# Mutations at the interface between a nanobody and LprB

A lone arginine lies among several glutamates at the site studied on LprB, a putative lipoprotein from Mycobacterium bovis. The site also takes in several strands and a loop bearing hydrophobic side chains.

Target sequence: CSDSGDNKPGATIPSTPANAEGRHGPFFPQCGGVSDQTVTELTRVTGLVNTAKNSVGCQWLAGGGILGPHFSFSWYRGSPIGRERKTEELSRASVEDINIDGHSGFIAIGNEPSLGDSLCEVGIQFSDDFIEWSVSFSQKPFPPPCDIAKELTRQSIANSK

Starting nanobody: EVKLVESGGGLVQPGGSLRLSCAASGGTISGYLMGWYRQTPGKQRDLVADITSGGVTNYGDSVKGRFTISRDNTKNTVYLQMNSLKPEDTAVYYCARLRPKHAGGFFYTLDYWGQGTQVTVSS

Structure prediction before any mutation:
């Protein structure tokens, strides 16, 4: 059978030829292993349509397109979480350190006129990879976005392999 | 830091026209999805229009046929031409820039938004 670049952090030697010291975290199933039903239950937004679904992420939208309620899971392989964090610091009302189930990352809150803290994004690092859940609402009332983003993240971590 | 500054609002009679501008500084609109939304006190946010980096437009049902979104990347500005205005169009209008989450361009998040410009349509 072909070992097409199994990446395992070496304790004593440089990594195999897939890349010299590239280290990937766990495998994340499609959508971080989170079902459409779970997204609907947690967000309480009905009529969500999964508008993008592939090996690196999923996005759910309702009526109103991207300026309506939107939720997404993203898996970034071989990308620095620090760059995403810096982007968040430029645009979000707050960005703070967070640890979820032993994994470090950031939690970011977006504030919008008239809605308040209607957006929350959680990014969590796994070696040279990270995942990110984004939760954004477009009308009141809405459940606390950061509670949802954290719970979606916990589920994706639990579903990872 | 990107700033979006809306202008062009004001008081207008029903049937009149206004043109809103959204000027960006500290960053570019090129490559980004840009949009307009509006908010009336006590009501939900209403999608007005958005425009992709490639110029594909989308409009809310209540404004289709009356409003036109456009962009001028060289002036780093997005426009909203509002014709046949109705009292129901009275709101604060906000400009937004959305960034892609992935290079594929299908995942977007709200990146920056402006502080808004008031449009009042009254007879």
């Amino acid at each position: 059978c072909s070992d097409s670049g199994d990446n395992k952090p070496g304790a004593t030697i440089p990594s195999t030829p897939a890349n010299a010291e590239g280290r990937h975290g766990p495998f994340f199933p499609q959508c971080g292993g989170v079902s459409d039903q779970t997204v609907t239950e947690l967000t309480r937004v009905t009529g969500l349509v999964n508008t993008a679904k592939n090996s690196v992420g999923c996005q759910w939208l309702a009526g109103g397109g991207i300026l309506g309620p939107h939720f997404s899971f993203s898996w970034y392989r071989g990308s620095p979480i620090g760059r995403e964090r810096k982007t968040e610091e430029l645009s979000r009302a707050s960005v703070e350190d967070i640890n979820i189930d032993g994994h470090s990352g950031f939690i970011a809150i977006g504030n919008e006129p008239s809605l308040g803290d209607s957006l929350c994004e959680v990014g969590i690092q796994f070696s040279d990879d990270f995942i990110e859940w984004s939760v954004s609402f477009s009308q009141k009332p809405f459940p606390p976005p950061c509670d949802i983003a954290k719970e979606l993240t916990r589920q994706s971590i639990a579903n990872s392999k | 830091e990107v700033k979006l500054v809306e202008s062009g609002g004001g008081l207008v009679q029903p049937g009149g026209s206004l043109r809103l501008s959204c000027a960006a500084s500290g960053g570019t609109i090129s490559g980004y999805l840009m949009g307009w939304y509006r908010q009336t006190p006590g009501k939900q946010r209403d999608l007005v229009a958005d425009i992709t980096s490639g110029g594909v437009t989308n409009y809310g049902d209540s404004v289709k046929g009356r409003f036109t979104i456009s962009r001028d990347n060289t002036k780093n500005t997005v426009y909203l031409q509002m014709n046949s205005l109705k009292p129901e169009d009275t709101a604060v209008y906000y400009c937004a820039r959305l960034r892609p989450k992935h290079a594929g361009g299908f995942f977007y998040t709200l990146d920056y938004w402006g502080q808004g410009t008031q449009v009042t349509v009254s007879s």

All structures and effects on binding were computed by a predictive model rather than measured. Residues are numbered sequentially along each chain, not by an antibody scheme. Each variant was made from, and compared with, the best design so far, termed the reference.

## Leu33Met

In the nanobody's CDR1, Leu33 rested against target Ile66. Replacing it with methionine left predicted binding essentially unchanged, and the starting design remained the reference. Met33 made no steady contact, suggesting that the original one contributed little.

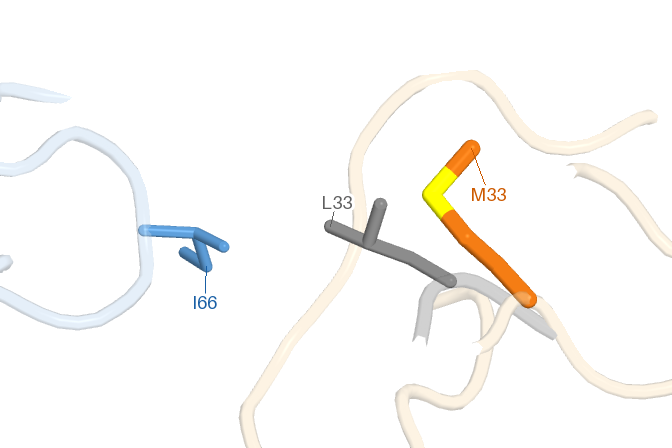
Leu33Met beside target Ile66, with the old side chain in gray, the new in orange and target residues in blue. These views use one predicted model apiece and draw its polar contacts as dashes; the discussion ignores those that don't recur across predictions.

## Lys101Ile and Thr109Val

In CDR3, Lys101 formed salt bridges with target Glu84, Glu121 and Glu132, while Thr109 hydrogen-bonded to target Arg92 and Glu121. With isoleucine and valine in their places, the variant ranked lower. The pose shifted, Ile101 lay against target Tyr76, and Val109 only grazed target Ile66 and Ser72. Removing both polar partners of the glutamates may have been responsible.

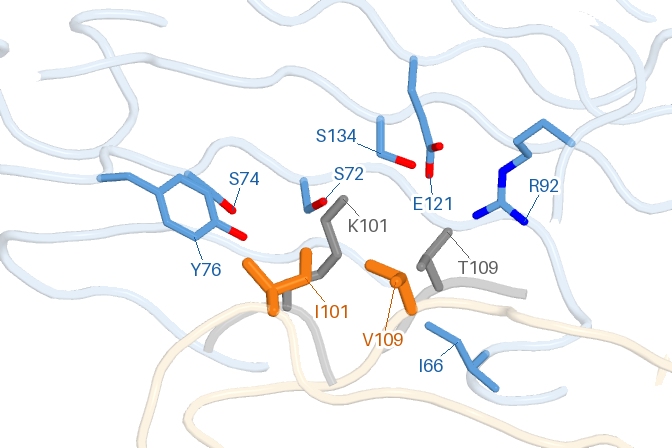
Lys101Ile and Thr109Val with target Ile66, Ser72, Tyr76, Arg92 and Glu121.

## Arg99Tyr and Lys101Phe

Aromatic residues replaced both Lys101 and its CDR3 neighbour Arg99, which paired with target Glu84 and Glu88. Predicted affinity fell sharply. The nanobody could no longer be placed reliably, plausibly because two positive charges facing the acidic cluster had gone together.

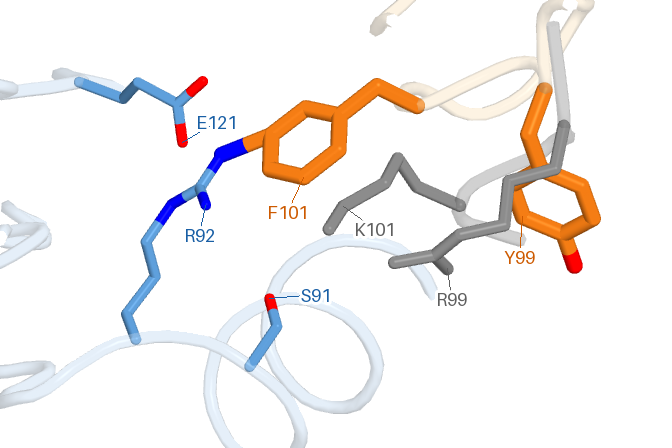
Arg99Tyr and Lys101Phe near target Ser91, Arg92 and Glu121, with the old binder laid onto the new pose.

## Leu33Tyr

Leu33, the CDR1 contact with target Ile66, was next changed to tyrosine. The variant ranked about level with the reference and was not retained. Like methionine, tyrosine found no lasting partner, consistent with a peripheral position.

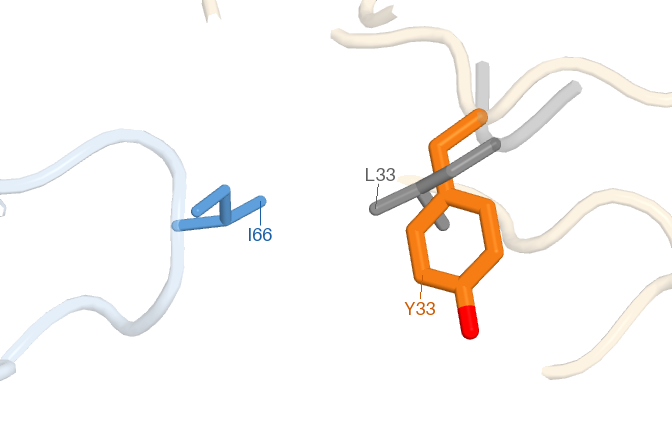
Leu33Tyr beside target Ile66.

## Lys101Ile and His102Gly

Isoleucine again replaced the salt-bridging Lys101, now alongside glycine in place of His102, which touched target Val56, Ser74 and Tyr76. Predicted binding improved, and this variant became the reference. Ile101 packed against target Glu132, and Gly102 took over the backbone hydrogen bond to target Tyr76 from position 101. Glycine's flexibility may have let the loop settle better, although neither mutation was tested alone.

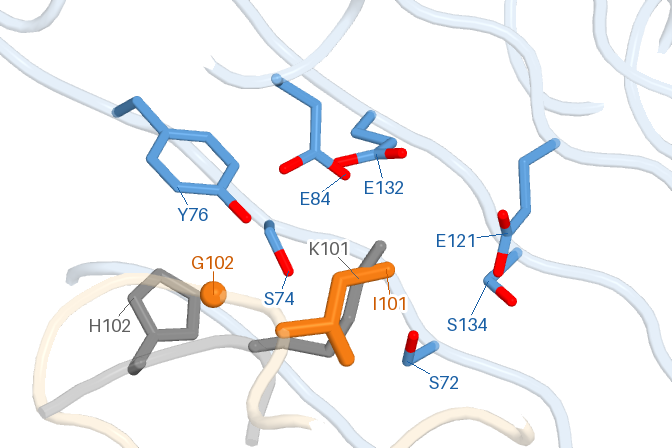
Lys101Ile and His102Gly with target Ser74, Tyr76, Glu84, Glu121 and Glu132.

## Ile101Asn

The newly introduced Ile101, lying against target Glu132, was mutated to asparagine. A large drop in predicted affinity followed. Asn101 hydrogen-bonded to target Tyr76 instead. Nonpolar packing may suit this version of the loop better than a small amide, but the contacts did not explain the size of the loss.

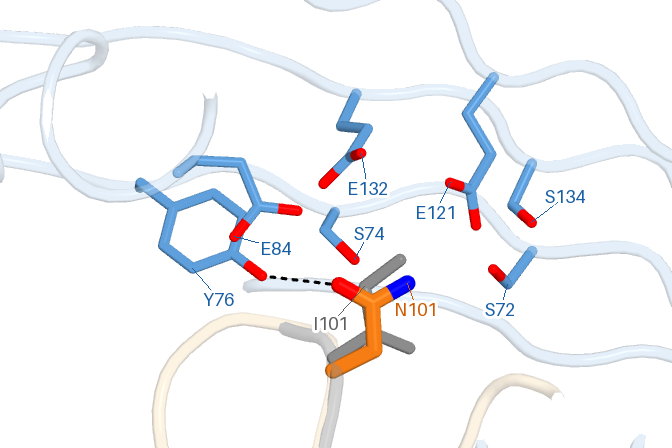
Ile101Asn among target residues including Tyr76 and Glu132.

## Thr109Lys

Lysine was substituted for Thr109, the hydrogen-bond partner of target Arg92 and Glu121. This variant ranked slightly higher and was carried forward. Lys109 formed salt bridges with target Glu84, Glu88, Glu121 and Glu132, three of which Lys101 had once engaged. Repulsion from nearby target Arg92 may have limited the gain.

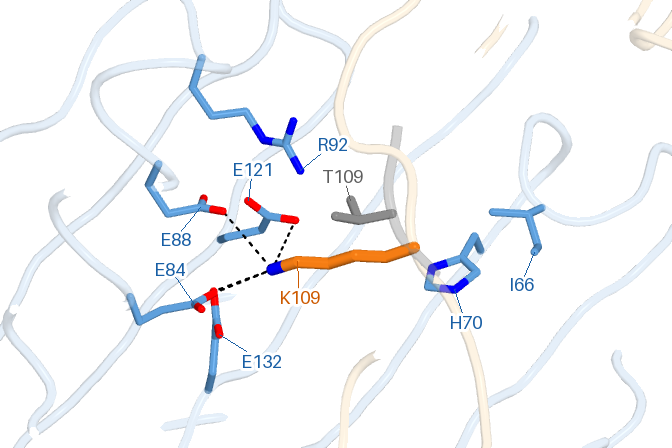
Thr109Lys with target Glu84, Glu88, Arg92, Glu121 and Glu132.

## Phe106Gly

Phe106 in CDR3, which only brushed target Asn54, was cut back to glycine. Predicted binding was greatly reduced. Gly106 had no stable contact, and elsewhere nanobody Phe107 parted from target Gln59, as did nanobody Tyr112 from target Leu90. The ring may therefore have mattered more for the shape of the loop than for direct contact.

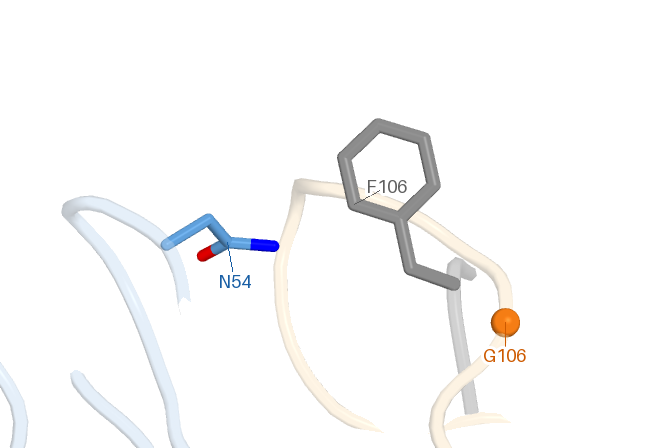
Phe106Gly beside target Asn54.

## Leu110Gln

Leu110 in CDR3 touched target Leu67 and hydrogen-bonded through its backbone to target Arg92. With glutamine there, predicted affinity rose, giving a new reference. Gln110 kept both contacts and also reached target Leu119. In addition, nanobody Tyr108 packed against target Ile66, and framework Leu47 gained a backbone hydrogen bond to target Gly64. A longer, polar side chain may fit this boundary between hydrophobic and charged surfaces better.

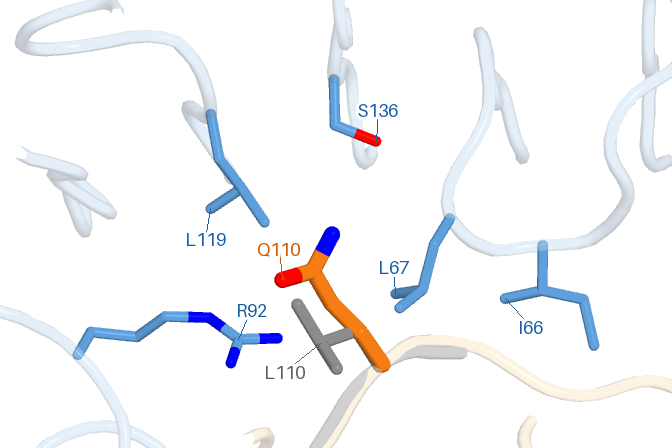
Leu110Gln with target Ile66, Leu67, Arg92 and Leu119.

## Tyr108Asn

Asparagine replaced Tyr108, a CDR3 residue that leaned on target Ile66 and made a backbone hydrogen bond to target His70. The variant ranked far lower. No dependable pose emerged, suggesting that the ring had helped seat CDR3 against the hydrophobic loop.

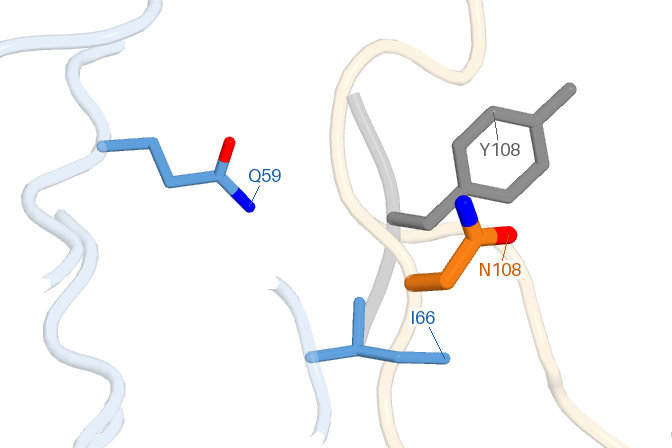
Tyr108Asn with target Gln59 and Ile66.

## Phe107Tyr and Tyr112His

Two CDR3 rings were altered together: Phe107, which lay on target Ala52, Gly57, Cys58 and Gln59, and Tyr112, which lay on target Leu90 and Ser91. The pair was expected to hurt binding severely. Tyr107 gained hydrogen bonds to target Ser74 and the Phe73 backbone but left Gly57 and Cys58. His112 kept a hydrogen bond to the backbone of target Leu90 but no longer packed against that residue. Lost packing, along with lost framework contacts, may have outweighed the new bonds, though the two mutations' effects could not be separated.

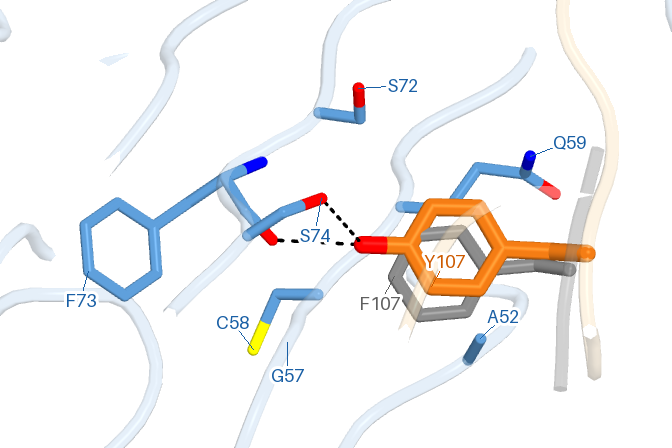
Phe107Tyr with target Ala52, Gly57, Cys58, Gln59, Phe73 and Ser74.

## Arg99Gly and Phe107Leu

Arg99, salt-bridged to target Glu84 and Glu88, became glycine, while Phe107, on the strands around target Cys58, became leucine. Predicted affinity dropped steeply. The pose was too uncertain to assign contacts, and the missing charge, the missing ring or a looser backbone could each have contributed.

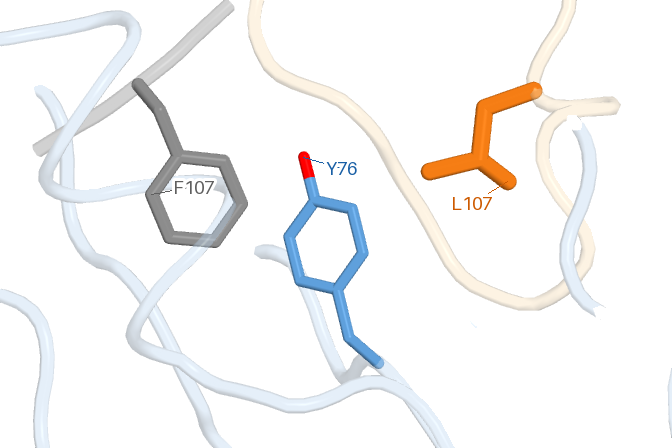
Phe107Leu near target Tyr76, with the old binder superimposed on the new pose.

## Lys109Gln and Asp111Thr

Glutamine replaced Lys109 amid the four target glutamates, and threonine replaced CDR3 Asp111, whose backbone bonded to target Arg92. This variant fell far below the reference in rank. The nanobody adopted a different pose, with Gln109 contacting target Gly68, Ser136 and Ser138, and Thr111 touching target Glu112 and Leu115. Loss of a charged anchor was a plausible cause, although Asp111Thr may have shared in the effect.

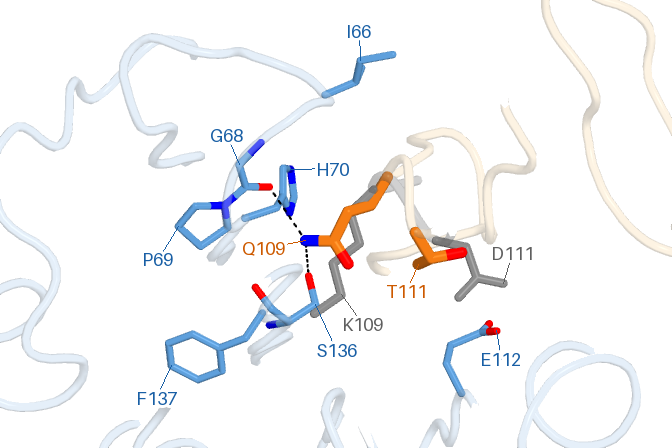
Lys109Gln and Asp111Thr near target Gly68, Glu112 and Ser136, with the old binder laid onto the new pose.

## Lys109Tyr

Lys109 alone was then exchanged for tyrosine at the glutamate cluster. Predicted binding was much weaker, and the complex could not be modelled with confidence. Since neutral threonine had been tolerated earlier, the bulk of the ring may have mattered as well as the lost charge.

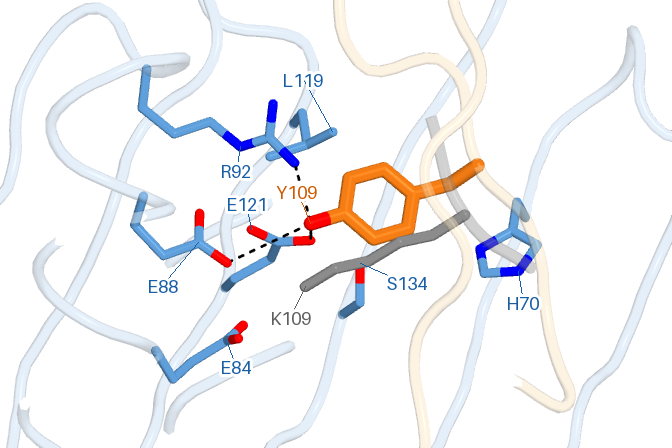
Lys109Tyr with target His70, Glu84, Glu88, Arg92 and Glu121.

## The final design and the preferences of the site

The best design carried Lys101Ile, His102Gly, Thr109Lys and Leu110Gln. It ranked far above the starting nanobody, and its interface was predicted with confidence.

Final nanobody: EVKLVESGGGLVQPGGSLRLSCAASGGTISGYLMGWYRQTPGKQRDLVADITSGGVTNYGDSVKGRFTISRDNTKNTVYLQMNSLKPEDTAVYYCARLRPIGAGGFFYKQDYWGQGTQVTVSS

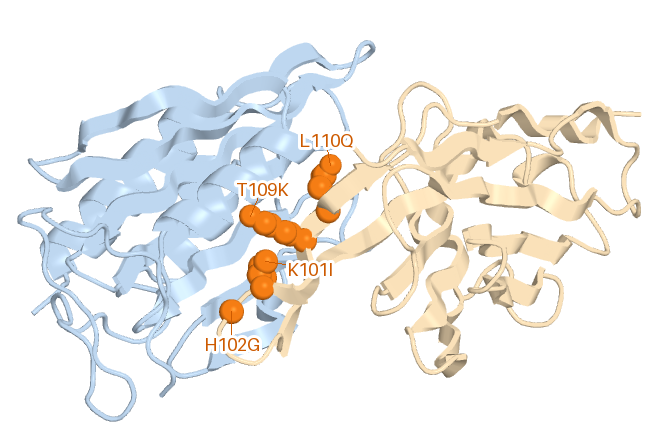
The final complex, with LprB in pale blue, the nanobody in pale orange and the mutated side chains as orange spheres.

The predictions favored a binder whose CDR3 presents positive side chains, Arg99 and Lys109, to the target's glutamate cluster. They also favored aromatic packing, with Phe107 on the strands around target Cys58, Tyr108 on target Ile66 and Tyr112 on target Leu90, although the evidence for positions 99, 107 and 112 came only from paired mutations. Isoleucine at 101 with glycine at 102, phenylalanine at 106 and glutamine at 110 completed the preferred loop. Framework Tyr37, Arg45 and Trp113 gathered around target Leu67 but were never varied, whereas nanobody position 33 tolerated both replacements tried.

The predictions argued against shrinking the rings at 106 or 108, placing asparagine at 101 or tyrosine at 109, and removing several partners of the acidic cluster at once. Nor did they reliably reward new hydrogen bonds gained at the expense of existing packing.